The target is a VapC family toxin from a type II toxin-antitoxin system of an unclassified Okeania. The site is a strand near its C-terminus, together with the neighbouring helices and loops.

Target sequence: MSKFVVDANVAIKWVIPEIQTELVLSLLNNQDNLLLVPDFFFPEIGNILWKRVRRGEMNITQAQLSLDTLKSVDIKVFPSEPLIKSALDIAYRINQAVYDCVYLSLAINHQCLMVKSIQN

Starting minibinder, 63 residues: MRRFIFLREDPSQLEEAKKAALKLLKEAGIEEVYAVASDGTVWLQRPGETEFVEIDKTFEDLQ

The predicted pose of the binder on its target:
């Protein structure tokens, strides 16, 4: 069993067929993988889906189904509060948003890989 | 070990990944940064290195 911290941009690619990739499928379809996320992960997913609905790229029914699909994955949710000091220190050092650095702090704390998507 | 993976969907994104990796390795205490391209190639950069080097591994090997 392998543990990964995944960010919302990786996970969203699993549930939206138009942007789904073979790399993301291999990660999230593997039932031997345990996915770790901070407690704001699902609100973050919700916001990504809402932006797509607002732009007319999907309807609310499709967005709700995407959310249900993602919730069917064995995802462990962790409180972000204990990670915030470490995340702030990292954010200061690398000049990145604290939200992104909470994911990294979670991965460091659990000694596991973090998977992040680079987008054009 | 403190490891980071970029999923790099296009080989042309290598420079962006390299810049991010240099910062992570230098400033955030990350010990290894992997970049995995859509063609299945896996690349590695360590502290003190300025470039990714292709390694004989697959993304499945990192899982």
């Amino acid at each position: 069993m392998s543990k990964f911290v995944v960010d919302a941009n990786v996970a969203i690619k699993w549930v939206i067929p138009e942007i789904q990739t073979e790399l993301v499928l291999s990660l999230l379809n593997n039932q031997d993988n345990l996915l770790l996320v901070p407690d704001f992960f699902f609100p973050e997913i919700g916001n990504i889906l809402w932006k797509r609905v607002r732009r007319g790229e999907m309807n609310i029914t499709q967005a709700q189904l995407s959310l249900d699909t993602l919730k069917s994955v064995d995802i462990k949710v962790f409180p972000s509060e204990p990670l915030i000091k470490s995340a702030l220190d990292i954010a200061y050092r690398i000049n990145q948003a604290v939200y992104d650095c909470v994911y990294l702090s979670l991965a460091i704390n659990h000694q596991c890989l973090m998977v992040k998507s680079i987008q054009n | 070990m403190r490891r980071f993976i970029f999923l790099r969907e296009d080989p042309s994104q290598l420079e962006e990944a390299k810049k991010a990796a240099l910062k992570l390795l230098k400033e955030a205490g990350i010990e290894e940064v992997y970049a995995v391209a859509s063609d299945g190639t896996v690349w590695l950069q360590r502290p003190g290195e300025t470039e990714f080097v292709e390694i004989d591994k697959t993304f499945e090997d990192l899982q």

The binder's first strand pairs with the backbone of target Met114, Lys116 and Ile118. Its first helix reaches target Arg93 and Ile94, while its C-terminal loop lies against target Leu23 and Leu27. All structures and binding changes here are computed predictions, not laboratory measurements. Each variant is compared with the parent, the best design so far, and its replacements are kept only if it does better.

## Variant 1

With Arg3→Leu, Phe4→His and Leu7→Met in the first strand and Leu24→Met in the first helix, predicted affinity decreases. The parent's three strand residues cover target Leu104 and Leu113 through Lys116. Disturbing that largely hydrophobic seam may be the cost, but the variant cannot be placed reliably.

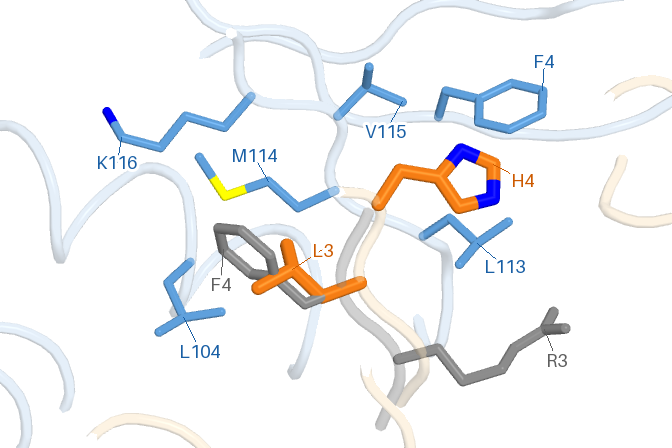
Phe4→His and Arg3→Leu overlaid on the parent's pose, with old side chains gray, new ones orange, and target residues including Leu104 and Leu113 blue. Only one of the repeated predictions is pictured each time, with dashes for its possible hydrogen bonds; the discussion ignores those that don't recur across predictions.

## Variant 2

Glu9→Gln in a loop and Gln13→His in the first helix are predicted to impair binding. Glu9 forms a salt bridge with target Lys13, and Gln13 rests against target Ile118 and Asn120. Neutral glutamine cannot keep that bridge, which may contribute, though the new pose is uncertain.

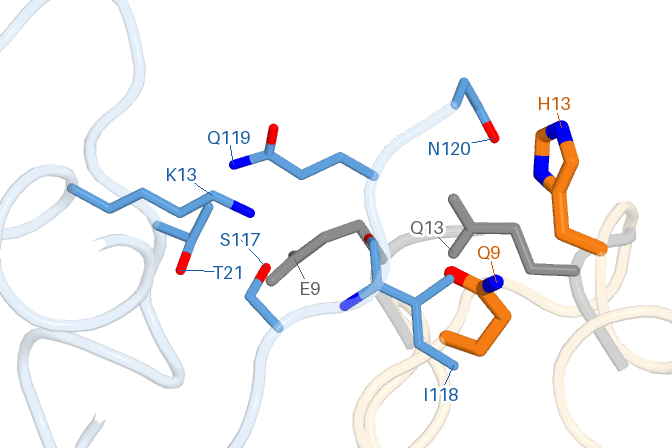
Glu9→Gln and Gln13→His on the parent's pose, near target Lys13, Ile118 and Asn120.

## Variant 3

Gln63→Val, at the C-terminus, is predicted to be advantageous and is carried forward. Valine keeps the contacts with target Phe4 and Leu27 but gives up hydrogen bonds to target Ser2, Asn30 and Asn33. Binder Lys23 also loses its bond to the target Ile94 backbone. A nonpolar side chain may suit the Phe4 and Leu27 patch well enough to compensate.

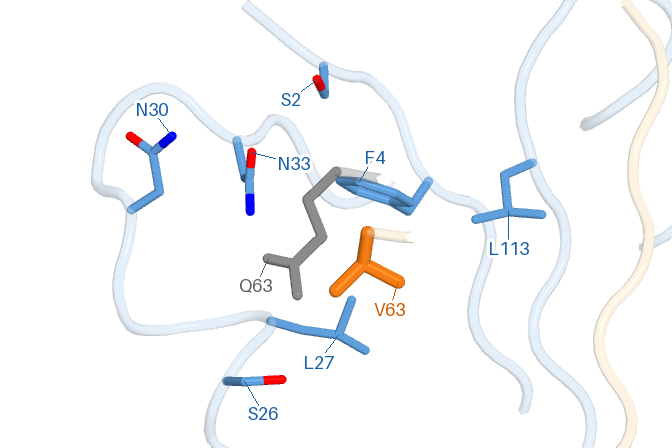
Gln63→Val beside target Phe4, Leu27, Asn30 and Asn33.

## Variant 4

Combining Arg3→His and Glu9→Phe with the helix replacements Ala20→Val and Lys23→Arg is expected to give a much weaker binder. In the parent, Arg3 meets target Leu113, Glu9 pairs with target Lys13 and Lys23 touches target Ile94. The salt bridge cannot survive, but no dependable pose emerges to show what else changes.

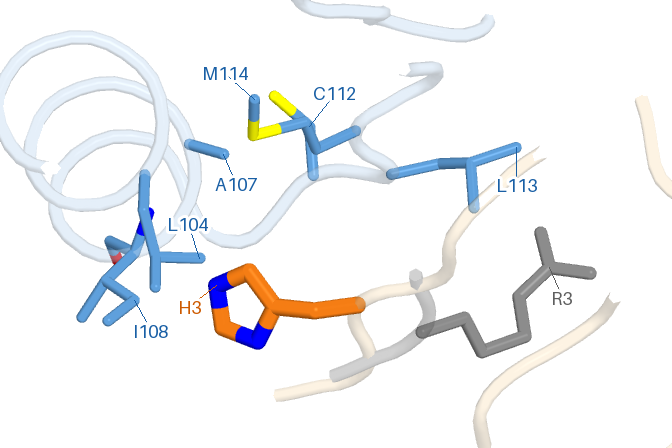
Arg3→His on the parent's pose, near target Leu113 and Met114.

## Variant 5

Arg3→Ile, Ile5→Glu, Glu16→Trp and Ala37→Val, spread over two strands and the first helix, sharply decrease predicted affinity. Ile5 sits in the middle of the paired strand, against target Leu113 and Val115. A carboxylate there is a plausible culprit, though it is not tested alone and the complex is uncertain.

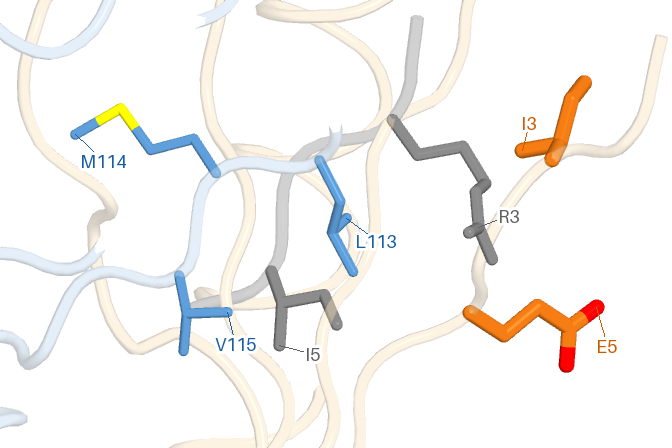
Ile5→Glu and Arg3→Ile on the parent's pose, facing target Leu113, Met114 and Val115.

## Variant 6

Phe6→Leu in the first strand and Leu62→Gly in the terminal loop are predicted to be very damaging. Phe6 leans on target Ile118, whereas Leu62 only grazes target Leu113. With no reliable pose, either the lost ring or a floppier tail could be responsible.

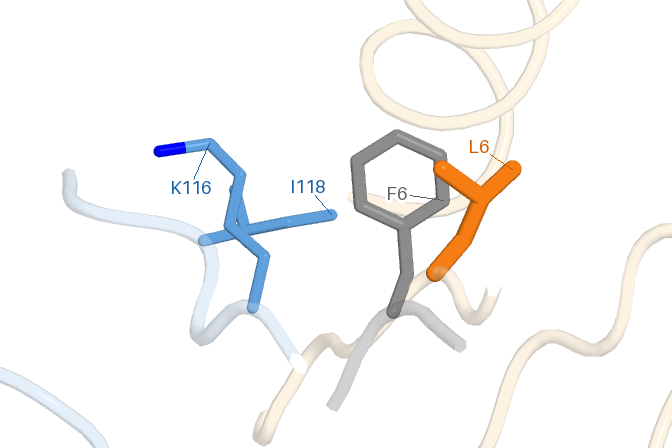
Phe6→Leu on the parent's pose, beside target Lys116 and Ile118.

## Variant 7

Val63→Ser alone is predicted to impair binding severely, and the binder's placement becomes doubtful. Small, polar serine probably cannot cover target Phe4 and Leu27 as valine or the longer glutamine does.

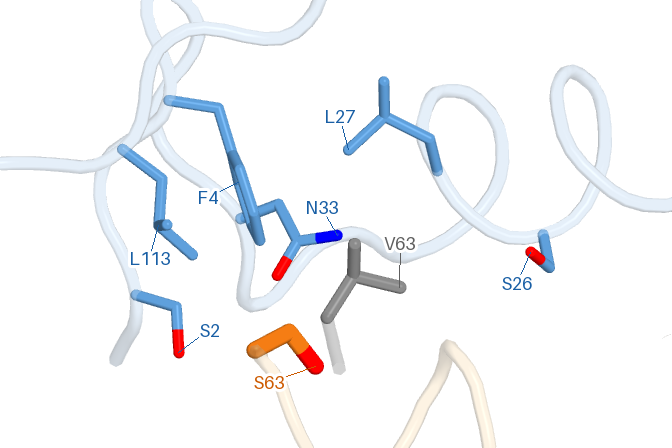
Val63→Ser near target Phe4 and Leu27.

## Variant 8

After Leu7→Lys in the first strand, predicted affinity decreases steeply. Leucine nestles against target Val10 and Val115, where a charged amine would presumably be costly to bury. No convincing complex is found.

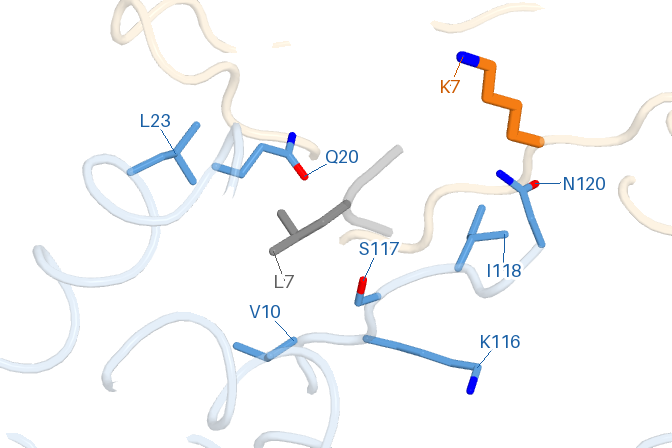
Leu7→Lys on the parent's pose, near target Val10, Lys116 and Ile118.

## Variant 9

Arg2→Gln and Ile5→Arg in the strand, with Ala17→Leu and Glu27→Ser in the helix, are expected to make a far weaker binder. Ile5 again trades its fit against target Leu113 and Val115 for a charge, this time positive. Shortening Glu27, which lies against target Arg93, may also matter, but the new contacts are unresolved.

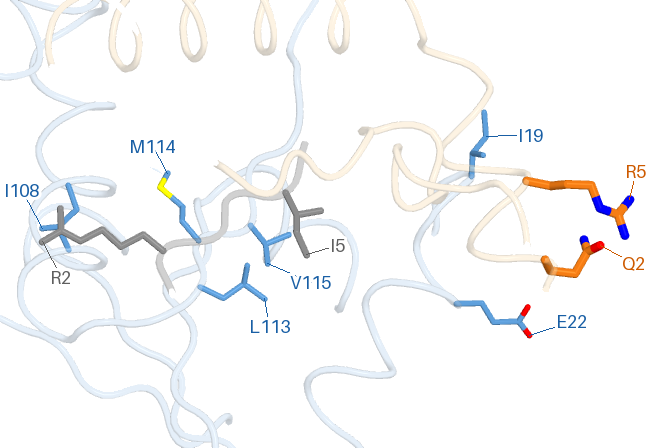
Ile5→Arg and Arg2→Gln on the parent's pose, with target Ile108, Leu113 and Val115.

## Variant 10

The strand replacements Phe4→Arg and Phe6→Gly are predicted to be highly damaging. Binder Phe4 contacts target Leu104, Met114 and Lys116, and Phe6 covers target Ile118. Removing both rings probably strips away much of the strand's packing, consistent with the lack of a settled pose.

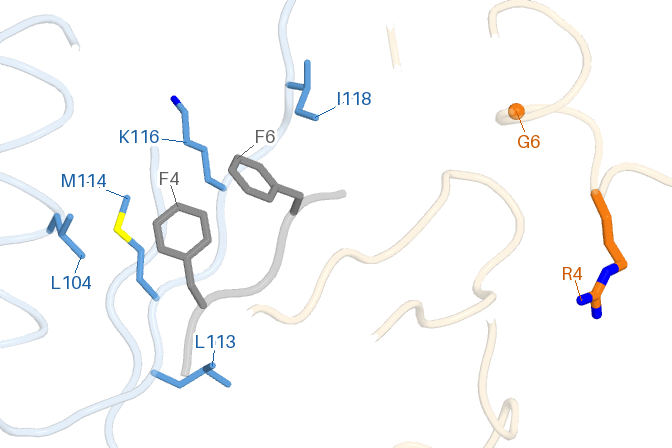
Phe4→Arg and Phe6→Gly on the parent's pose, with target Leu104, Met114 and Ile118.

## Variant 11

When Phe4→His is paired with Glu60→Asn in the terminal loop, predicted affinity decreases greatly. Histidine is smaller and more polar than phenylalanine, so it may suit target Leu104 and Met114 poorly. Glu60 touches target Ser26, however, and its share is unknown, as is the new binding geometry.

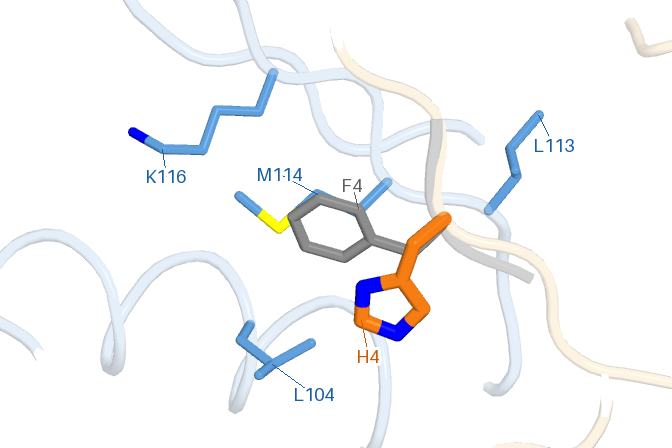
Phe4→His on the parent's pose, against target Leu104, Met114 and Lys116.

## Variant 12

Two loop replacements, Ser38→Asp and Val63→Asp, are predicted to impair binding heavily, leaving no trustworthy pose. Ser38 only brushes target Ile19 and Gln20. The likelier problem is a charge where valine meets target Phe4 and Leu27, in line with the serine result.

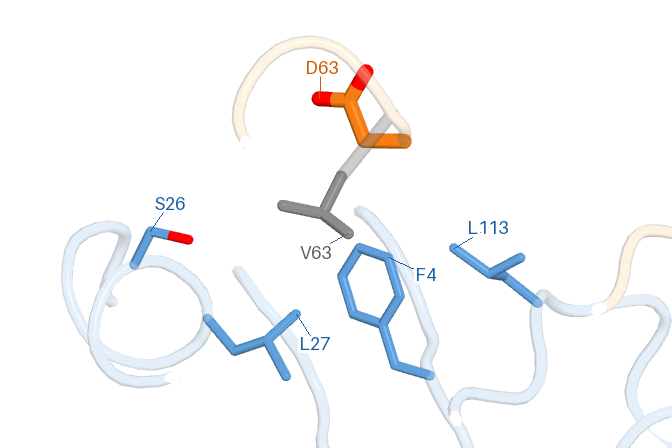
Val63→Asp on the parent's pose, near target Phe4 and Leu27.

## Variant 13

Leu7→Phe is expected to give a much weaker binder. The backbone pairing and the contact with target Val115 persist, but the ring loses target Val10 and meets target Gln20, Leu23 and Val24 instead. Binder Gln13 also loses a hydrogen bond to the target Ile118 backbone. Shape seems to matter here as well as hydrophobicity.

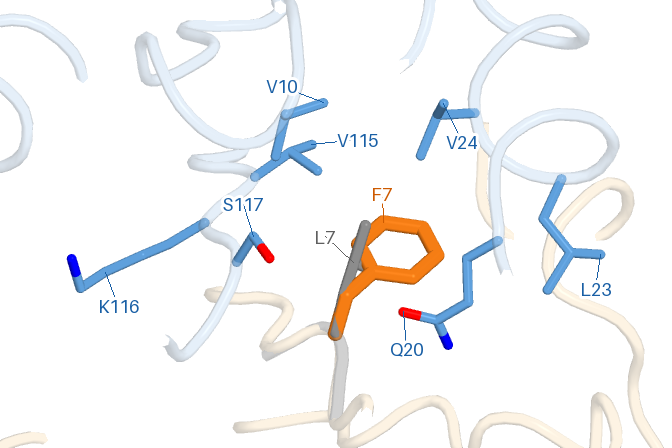
Leu7→Phe among target Val10, Gln20, Leu23, Val24 and Val115.

## Variant 14

With Leu7→Gln, predicted affinity decreases sharply and the pose is uncertain. Glutamine is close to leucine in size and uncharged, suggesting that polarity is enough to spoil the fit against target Val10 and Val115.

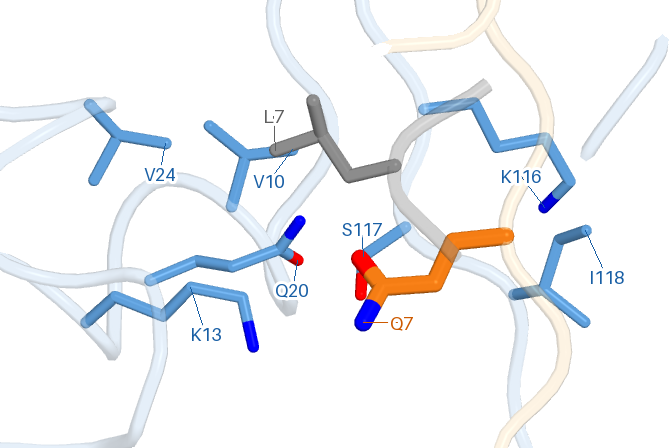
Leu7→Gln on the parent's pose, near target Val10, Gln20 and Val24.

## Variant 15

Val36→Phe, in the second strand, is predicted to be very damaging. The Val36 backbone hydrogen-bonds to target Gln20, and a bulky ring may prevent so close an approach. There is no reliable structure to confirm this.

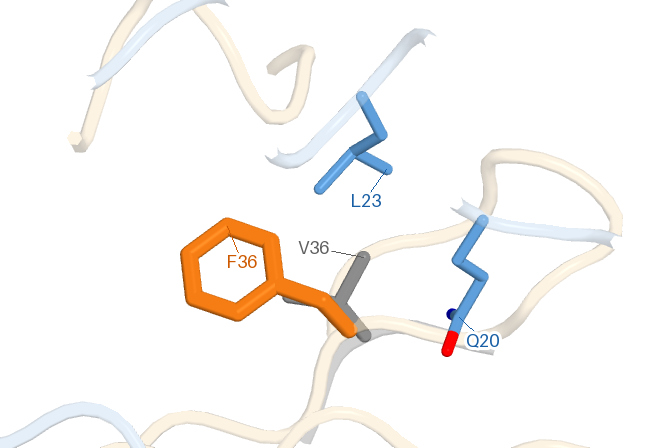
Val36→Phe on the parent's pose, beside target Gln20 and Leu23.

## Variant 16

Phe4→Asn and Glu9→Ile, with Lys23→Pro and Leu25→Met in the helix, are predicted to impair binding greatly. They remove the ring facing target Leu104 and Met114 and the charge paired with target Lys13, while proline may distort the helix beside target Ile94. Any of these could explain why the binder cannot be placed with confidence.

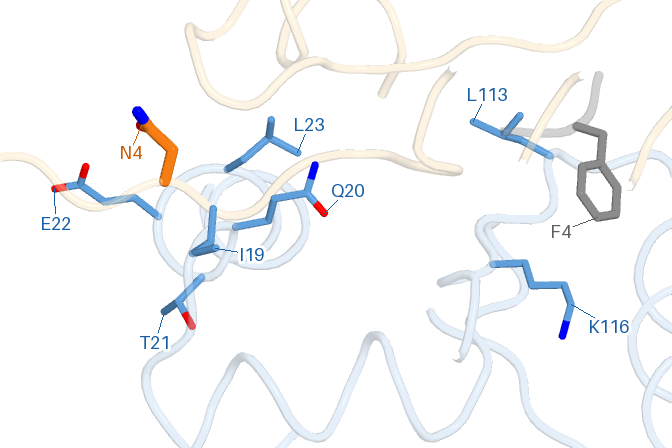
Phe4→Asn on the parent's pose, with target residues including Leu113 and Lys116.

## Variant 17

Phe4→Tyr and Arg8→Ile, both in the first strand, are predicted to improve binding greatly, and this variant becomes the parent. Tyrosine retains the contacts with target Leu104, Met114 and Lys116. Where Arg8 hardly reaches target Gln20, Ile8 bonds to it through its backbone and also lies against target Ile118.

Elsewhere, binder Arg2 settles on target Ile108, Val36 exchanges its bond to target Gln20 for contact with target Leu23, and Glu9 swaps its salt bridge for a hydrogen bond to target Asn120, escaping the like charge of target Glu18. Strand-favoring isoleucine is an attractive explanation, but neither replacement is tested alone.

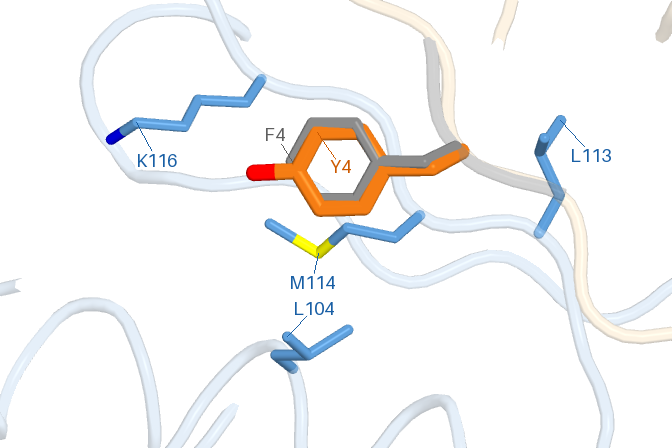
Phe4→Tyr against target Leu104, Met114 and Lys116.

## Variant 18

The loop replacement Glu9→Val is expected to make a far weaker binder. Valine loses the hydrogen bond to target Asn120 and only skims target Ile19 and Gln20, while binder Ser38 loses its bond to that same Gln20. This polar edge appears to suit glutamate better.

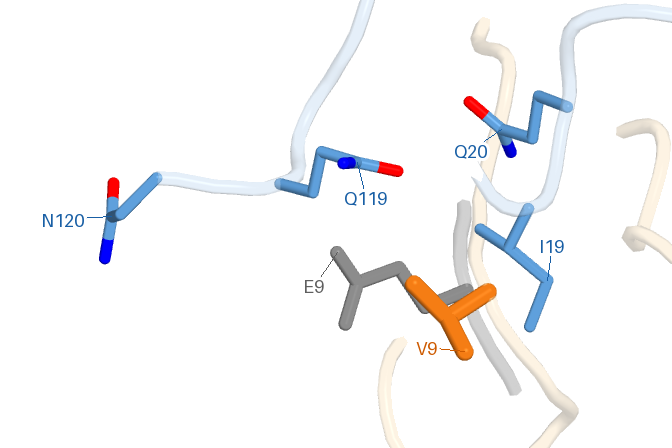
Glu9→Val near target Ile19, Gln20 and Asn120.

## Variant 19

With Arg2→Met, Pro11→Glu, Lys19→Glu and Val63→Gln, predicted affinity increases, and all four are kept. At the start of the strand, Met2 extends the contact with target Ile108 to Ala107 and Gln111. Neither new helix glutamate has a steady target contact. Gln63 loses target Phe4, keeps Leu27 and hydrogen-bonds to target Ser26 and Asn33, while binder Glu9 loses its bond to target Asn120. Methionine's broader packing may help, but the credit cannot be divided, and glutamine need not be better than valine here.

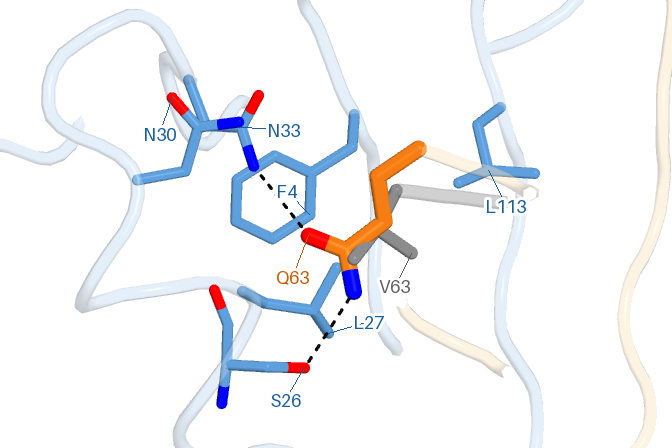
Val63→Gln beside target Ser26, Leu27 and Asn33.

## The resulting design

Variant 19 is the best overall and is expected to be a much stronger binder than the start. It carries Arg2→Met, Phe4→Tyr, Arg8→Ile, Pro11→Glu and Lys19→Glu, with position 63 back at glutamine.

Final sequence: MMRYIFLIEDESQLEEAKEAALKLLKEAGIEEVYAVASDGTVWLQRPGETEFVEIDKTFEDLQ

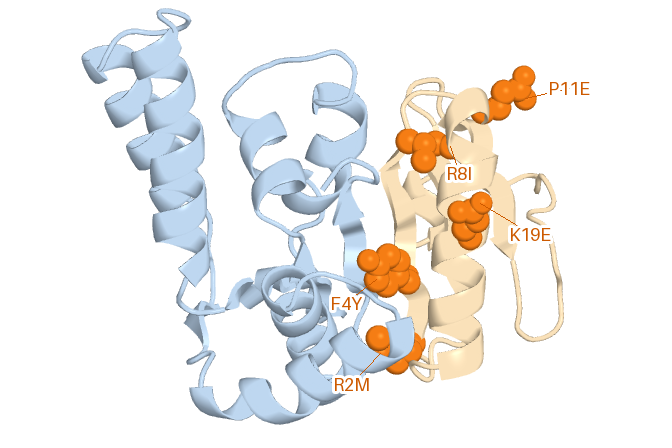
The whole final complex, with the target pale blue, the binder pale orange, and side chains that differ from the start as orange spheres.

## What this target wants

The predictions favor a binder strand that pairs with target Met114 through Ile118 and carries mostly hydrophobic side chains. The clearest preference is for leucine at binder position 7, where lysine, glutamine and phenylalanine are each predicted to be very damaging. Evidence from combined replacements points to isoleucine at 5, tyrosine or phenylalanine at 4 and phenylalanine at 6, and possibly to methionine at 2 and isoleucine at 8.

Around that strand, the predictions favor glutamate at binder position 9, although its contacts vary and do not fully explain why. They also favor compact valine at 36 and a residue at 63 that can cover target Leu27, either valine or glutamine. They argue against charged or strongly polar side chains at 4, 5 and 7, aromatic bulk at 7 or 36, and short polar residues at 63.